The surface this minibinder covers is mostly helical: a hydrophobic patch of leucine, methionine, isoleucine and valine, bordered by charged side chains, a tyrosine and a short loop. It belongs to a thiol-disulfide isomerase/thioredoxin from Bacillales, and the 91-residue binder meets it mainly with beta strands.

Target sequence: MQEITSTELNQSLQEKESVALFVYTPMCGTCKLAARMLDIMHETLPTVPLYQININTAPALAEQWQVTSVPALLIFHRNELLERHYAIQSVGFLYDVLKPLA

Starting binder: SESVVENGVLIVKFIAKTAKDLIKAVRDADELDSKMKLKTVKVVKKNASKAPEAVIRMVDMENDDGEDVTLEIMIRKKGGVYKAFVLVRPN

Every structure and every effect on binding here is computed, not measured. Each step makes one change to the incumbent, the best design so far.

## Step 1: Lys13

Q: What does K13E, a charge reversal on the binder's second strand, do?

A: The design ranks worse, so Lys13 stays. The lysine only grazes target Glu43, whereas glutamate forms a salt bridge with target Arg36. Binder Glu6 and Val4 lose their contacts with that arginine, which suggests the new bridge displaces a more useful arrangement.

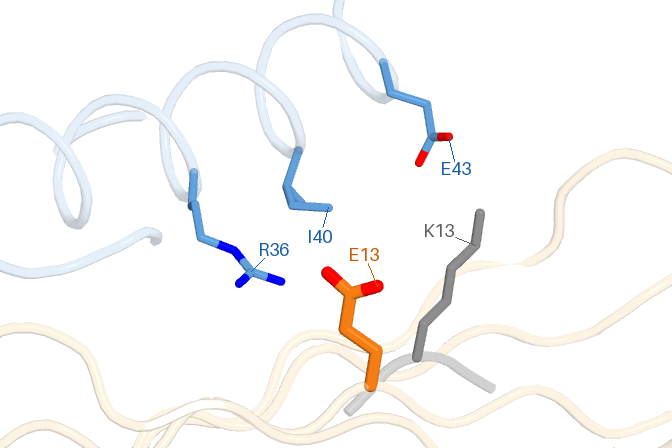
K13E, with the old side chain in gray, the new one in orange, and target Arg36, Ile40 and Glu43 in blue. These views use one predicted model apiece and draw its polar contacts as dashes; the text counts only contacts that most of the models share.

## Step 2: Arg76

Q: How does R76Y fare on the fourth strand?

A: It ranks better and becomes the incumbent. Arginine forms a salt bridge and a backbone hydrogen bond with target Glu43 and rests against Thr44. Tyrosine gives up the charge but still hydrogen-bonds to Glu43, and it lies against target Ile40, Glu43 and Thr44. Binder Lys78 also reaches Glu43, and binder Phe85 meets target Met37, so the benefit may be partly indirect.

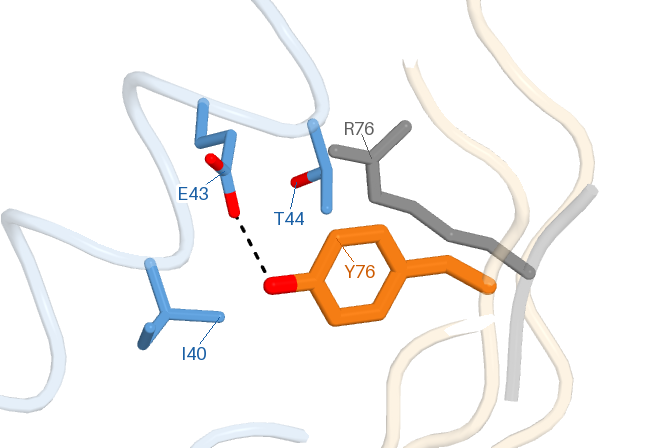
R76Y beside target Ile40, Glu43 and Thr44.

## Step 3: Lys50

Q: What follows from K50D in the binder's second helix?

A: The modelled interaction gets weaker. Lys50 has no steady partner, while aspartate forms a salt bridge with target Lys99. Meanwhile, binder Tyr76 loses target Ile40, and binder Phe85 loses target Met37 and Val91. A peripheral charge pair seems not to repay lost hydrophobic packing.

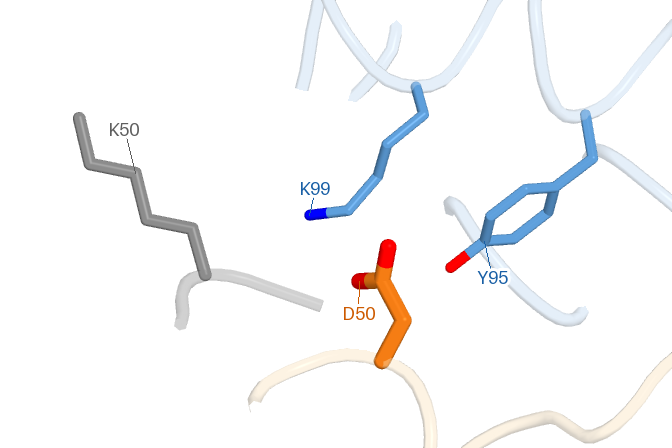
K50D near target Tyr95 and Lys99, with the old binder laid onto the new pose.

## Step 4: Leu87

Q: What happens with L87E on the fifth strand?

A: This is a far poorer predicted binder. Leucine sits against target Met37; with glutamate, the binder cannot be placed reliably on the target. The likely cause is the cost of stripping water from a charge to press it against a nonpolar surface.

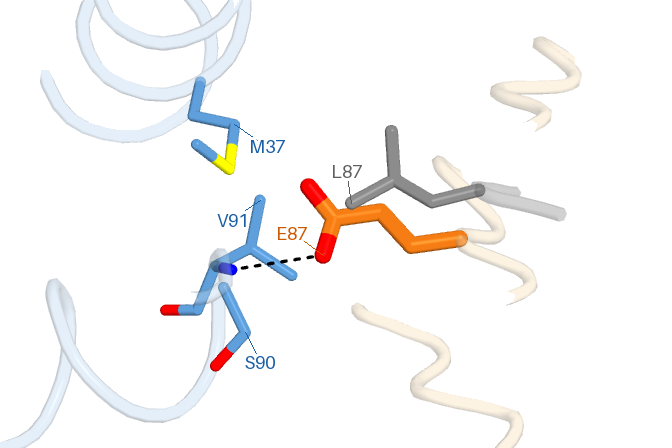
L87E with target Met37, Ser90 and Val91.

## Step 5: Glu6

Q: Does E6D, which shortens an acid on the first strand, matter?

A: Yes, it ranks far worse. Glutamate lies along target Lys32, Leu33 and Arg36, forming a salt bridge with the arginine. Aspartate keeps the bridge but loses Lys32, and neighboring binder Asn7 slips off Leu33. Charge alone appears insufficient here.

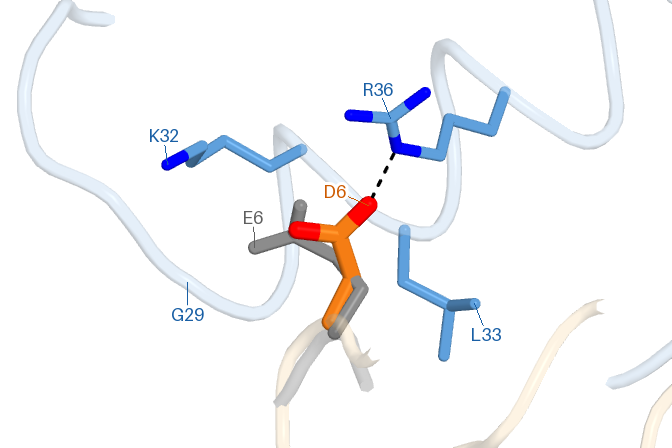
E6D among target Gly29, Lys32, Leu33 and Arg36.

## Step 6: Lys83

Q: Where does K83Q, on the fifth strand, leave the design?

A: It ranks worse than the incumbent. Lysine forms a salt bridge with target Glu43, which neutral glutamine hardly reaches. Binder Lys13 takes up a bridge to Glu43, but that apparently does not compensate, perhaps because binder Met74 and Tyr76 also leave target Ile40.

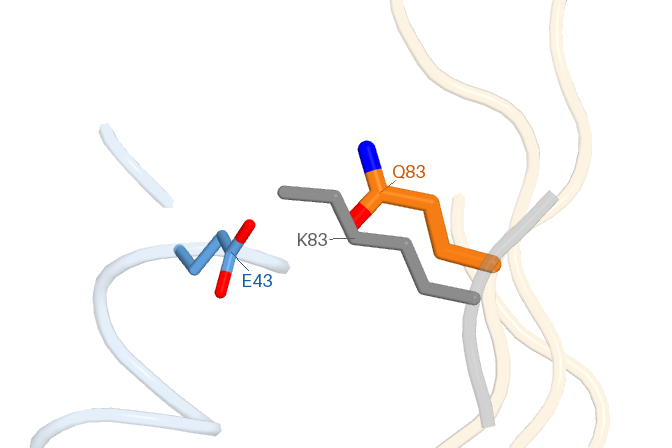
K83Q next to target Glu43.

## Step 7: Glu6

Q: How does a nonpolar side chain do on the first strand, with E6M?

A: It makes a poorer predicted binder. Methionine still touches target Leu33 and Arg36, but it loses Lys32 and cannot form glutamate's salt bridge. Nonpolar contact seems to replace only part of what Glu6 supplies.

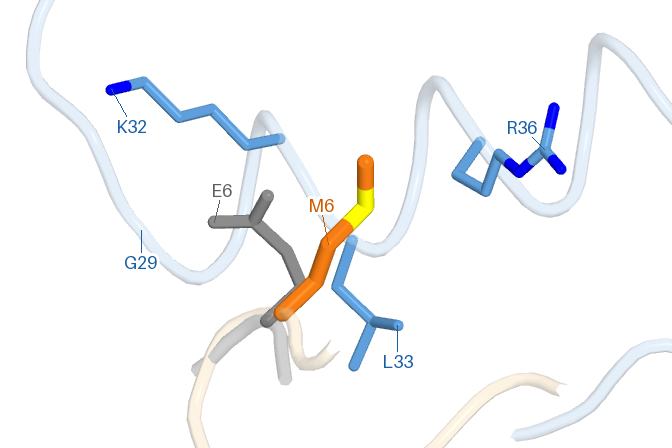
E6M with target Gly29, Lys32, Leu33 and Arg36.

## Step 8: Tyr76

Q: What comes of Y76S, which removes a ring from the fourth strand?

A: The ranking is about the same, and the incumbent keeps Tyr76. Serine merely brushes target Thr44, without tyrosine's packing or hydrogen bond to target Glu43, though binder Lys13 and Phe85 now engage that glutamate. Either these neighbors compensate, or step 2 owes more to removing arginine than to adding a ring.

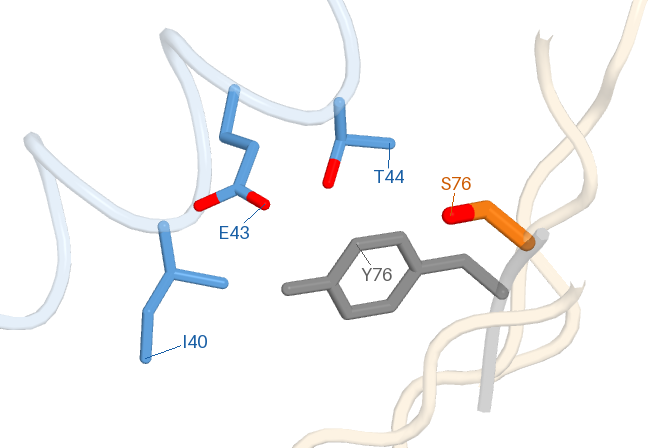
Y76S beside target Ile40, Glu43 and Thr44.

## Step 9: Arg89

Q: What is the effect of R89E near the end of the fifth strand?

A: The modelled interaction gets much weaker. Binder Arg89 hydrogen-bonds to the backbone of target Gln89, while glutamate scarcely touches it. Arginine can donate a hydrogen bond to a backbone carbonyl and glutamate cannot, which may explain the drop, along with lost packing on target Met37 and Ile40.

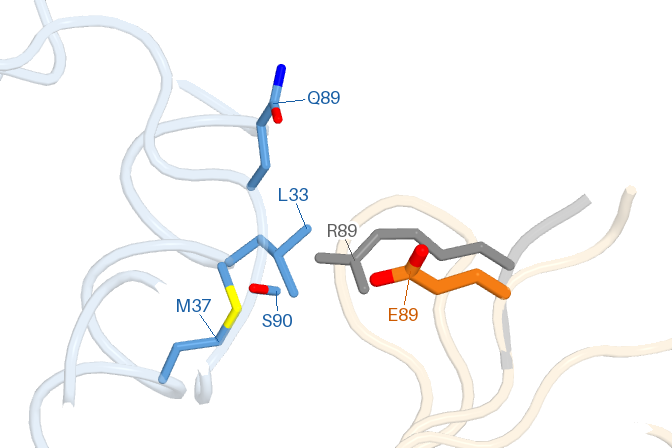
R89E with target Leu33, Met37, Gln89 and Ser90.

## Step 10: Phe85

Q: How does the design respond to F85L on the fifth strand?

A: It ranks worse. Phenylalanine spans target Met37, Ile40 and Val91, whereas leucine reaches only Ile40. The smaller side chain presumably covers the hydrophobic patch less completely.

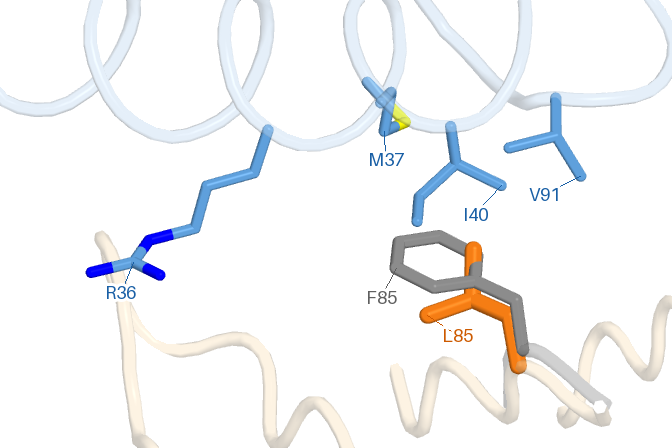
F85L near target Arg36, Met37, Ile40 and Val91.

## Step 11: Ile56

Q: What does I56S, a smaller and more polar residue on the third strand, do?

A: It gives a better predicted binder and is carried forward with R76Y. Isoleucine presses on target Val91, Gly92 and Tyr95; serine only skims Val91 and Gly92. Binder Ala54 and Met74 now settle against Tyr95, and binder Lys13 bridges to target Glu43. Removing bulk may let the sheet seat differently, although Met74 and Tyr76 lose target Ile40.

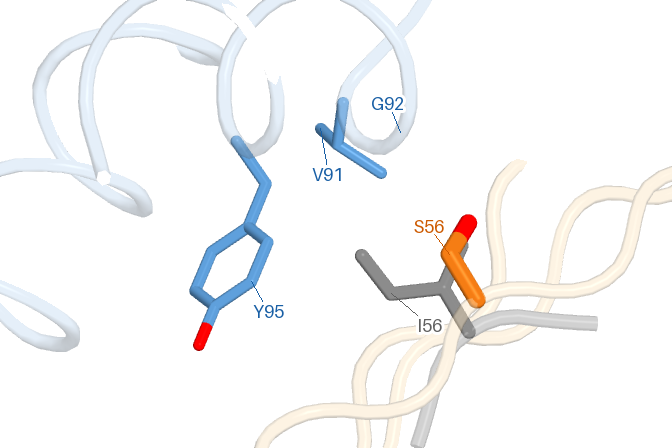
I56S beside target Val91, Gly92 and Tyr95.

## Step 12: Glu6

Q: With Ser56 in the binder, how does E6D fare?

A: Again it ranks far worse. Aspartate retains the salt bridge to target Arg36, this time keeping Lys32 but losing Leu33. In both settings, the shorter acid seems unable to span the stretch of helix that glutamate covers.

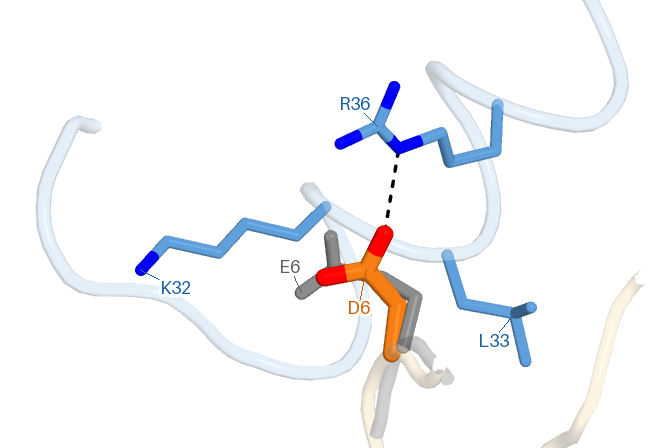
E6D with target Lys32, Leu33 and Arg36.

## Step 13: Glu6

Q: What about E6Q, which keeps the length and removes the charge?

A: The result is a far poorer predicted binder. Glutamine lies against target Lys32, Leu33 and Arg36 as glutamate does, but the salt bridge is gone, so charge seems to matter as well as reach. The contacts do not explain why methionine, also neutral, costs less in step 7.

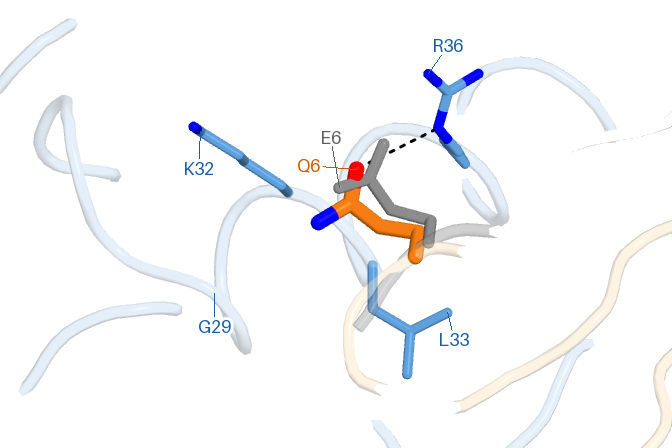
E6Q among target Gly29, Lys32, Leu33 and Arg36.

## Step 14: Lys78

Q: How does K78D play out on the fourth strand?

A: The modelled interaction becomes much weaker. Lysine rests on target Pro46; aspartate loses that contact and only grazes target Glu43. Repulsion between the acids is a plausible contributor.

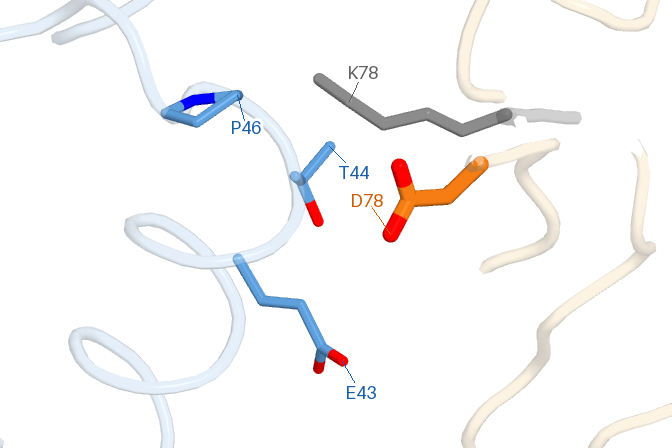
K78D near target Glu43, Thr44 and Pro46.

## Step 15: Met74

Q: What happens when M74F puts a ring on the fourth strand?

A: The modelled interaction gets stronger, and this design becomes the incumbent. Methionine contacts target Met41, Thr44, Val91 and Tyr95. Phenylalanine keeps them all and adds Ile40, so its broad, rigid ring probably fills this hydrophobic site more fully.

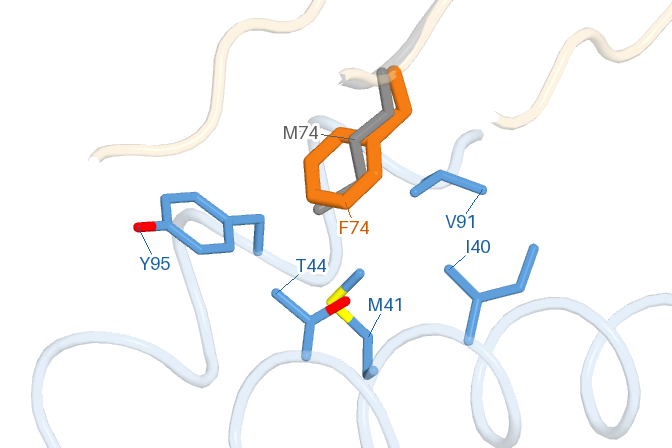
M74F among target Ile40, Met41, Thr44, Val91 and Tyr95.

## Step 16: Phe74

Q: And what does F74D do at the same position?

A: It ranks far worse. The ring's hydrophobic contacts vanish and the binder adopts a different pose, with aspartate hydrogen-bonding to target Ser90 and the backbone of Gly92. The nonpolar site apparently cannot accommodate a charge.

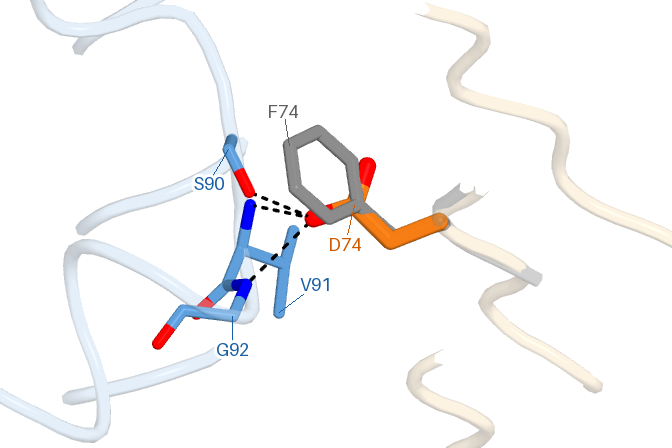
F74D with target Ser90, Val91 and Gly92, the old binder laid onto the new pose.

## Step 17: Val5

Q: Does V5Y on the first strand alter the ranking?

A: It is essentially unchanged, so Val5 stays. Neither valine nor tyrosine makes lasting contact with the target, which probably explains why the extra bulk matters so little.

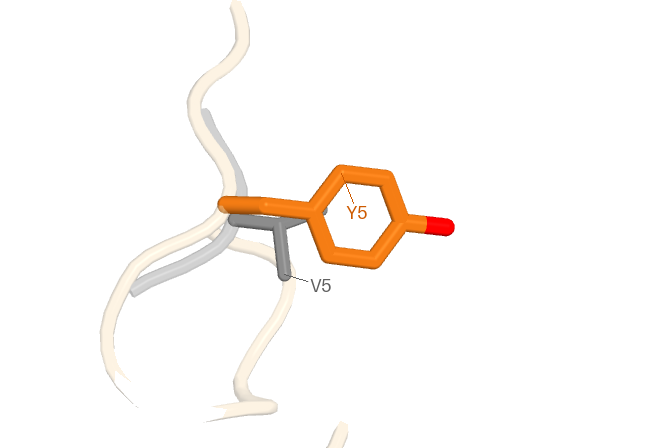
V5Y, with no target residue close enough to be drawn.

## Step 18: Phe85

Q: With Ser56 and Phe74 in the binder, what does F85L do?

A: It is once more a poorer predicted binder. Phenylalanine here touches target Ile40, and leucine touches both Ile40 and Val91, so reduced reach cannot be the whole explanation at this position. The cost may be indirect: binder Phe74 loses Ile40, and binder Glu6 fits less closely against target Arg36.

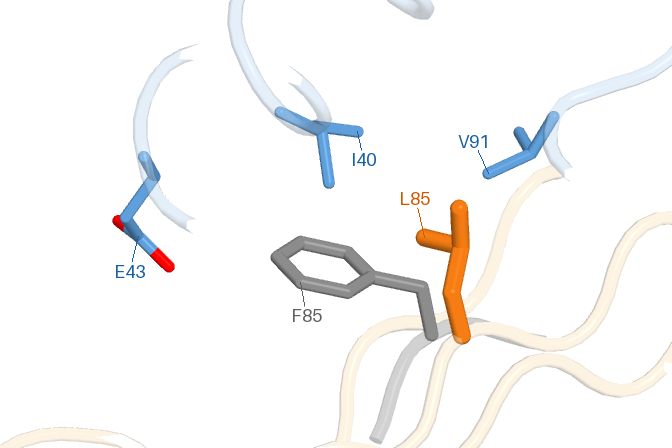
F85L beside target Ile40, Glu43 and Val91.

## What this target wants

The best design carries I56S/M74F/R76Y. It ranks far better than the start, and its interface is predicted with confidence.

Final binder: SESVVENGVLIVKFIAKTAKDLIKAVRDADELDSKMKLKTVKVVKKNASKAPEAVSRMVDMENDDGEDVTLEIFIYKKGGVYKAFVLVRPN

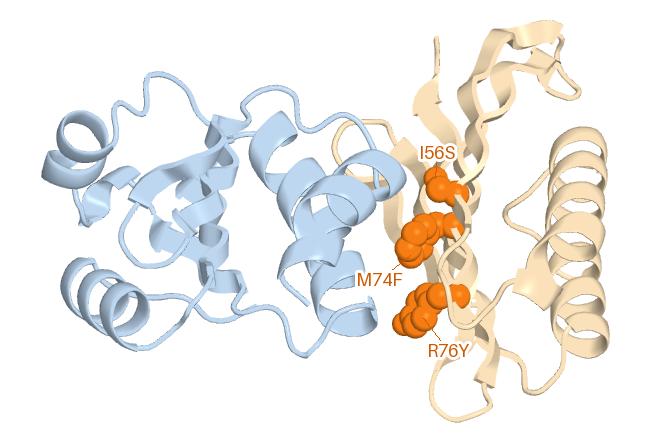
The whole final complex, with the target pale blue, the binder pale orange and the I56S/M74F/R76Y side chains as orange spheres.

The predictions favor a hydrophobic center, with binder Phe74, Phe85 and Leu87 covering target Met37, Ile40, Met41 and Val91. Phenylalanine is preferred to methionine at 74 and to leucine at 85. Nearby, at binder position 56, small serine is preferred to isoleucine, perhaps because it lets neighbors reach target Tyr95.

Around that center, they favor specific polar partners. Binder position 6 does best with glutamate's length and charge against target Arg36. Binder Lys13 and Lys83 pair with target Glu43, binder Lys78 rests on target Pro46, and binder Arg89 hydrogen-bonds to the backbone of target Gln89. Position 76 is more tolerant, with tyrosine ahead of arginine and serine about level with tyrosine.

The changes to avoid, by these predictions, are acids in the hydrophobic center, acids in place of the bordering lysines and arginine, and loss of the charge on Glu6 or Lys83. A new salt bridge is no guarantee of a better predicted binder when existing contacts are lost with it.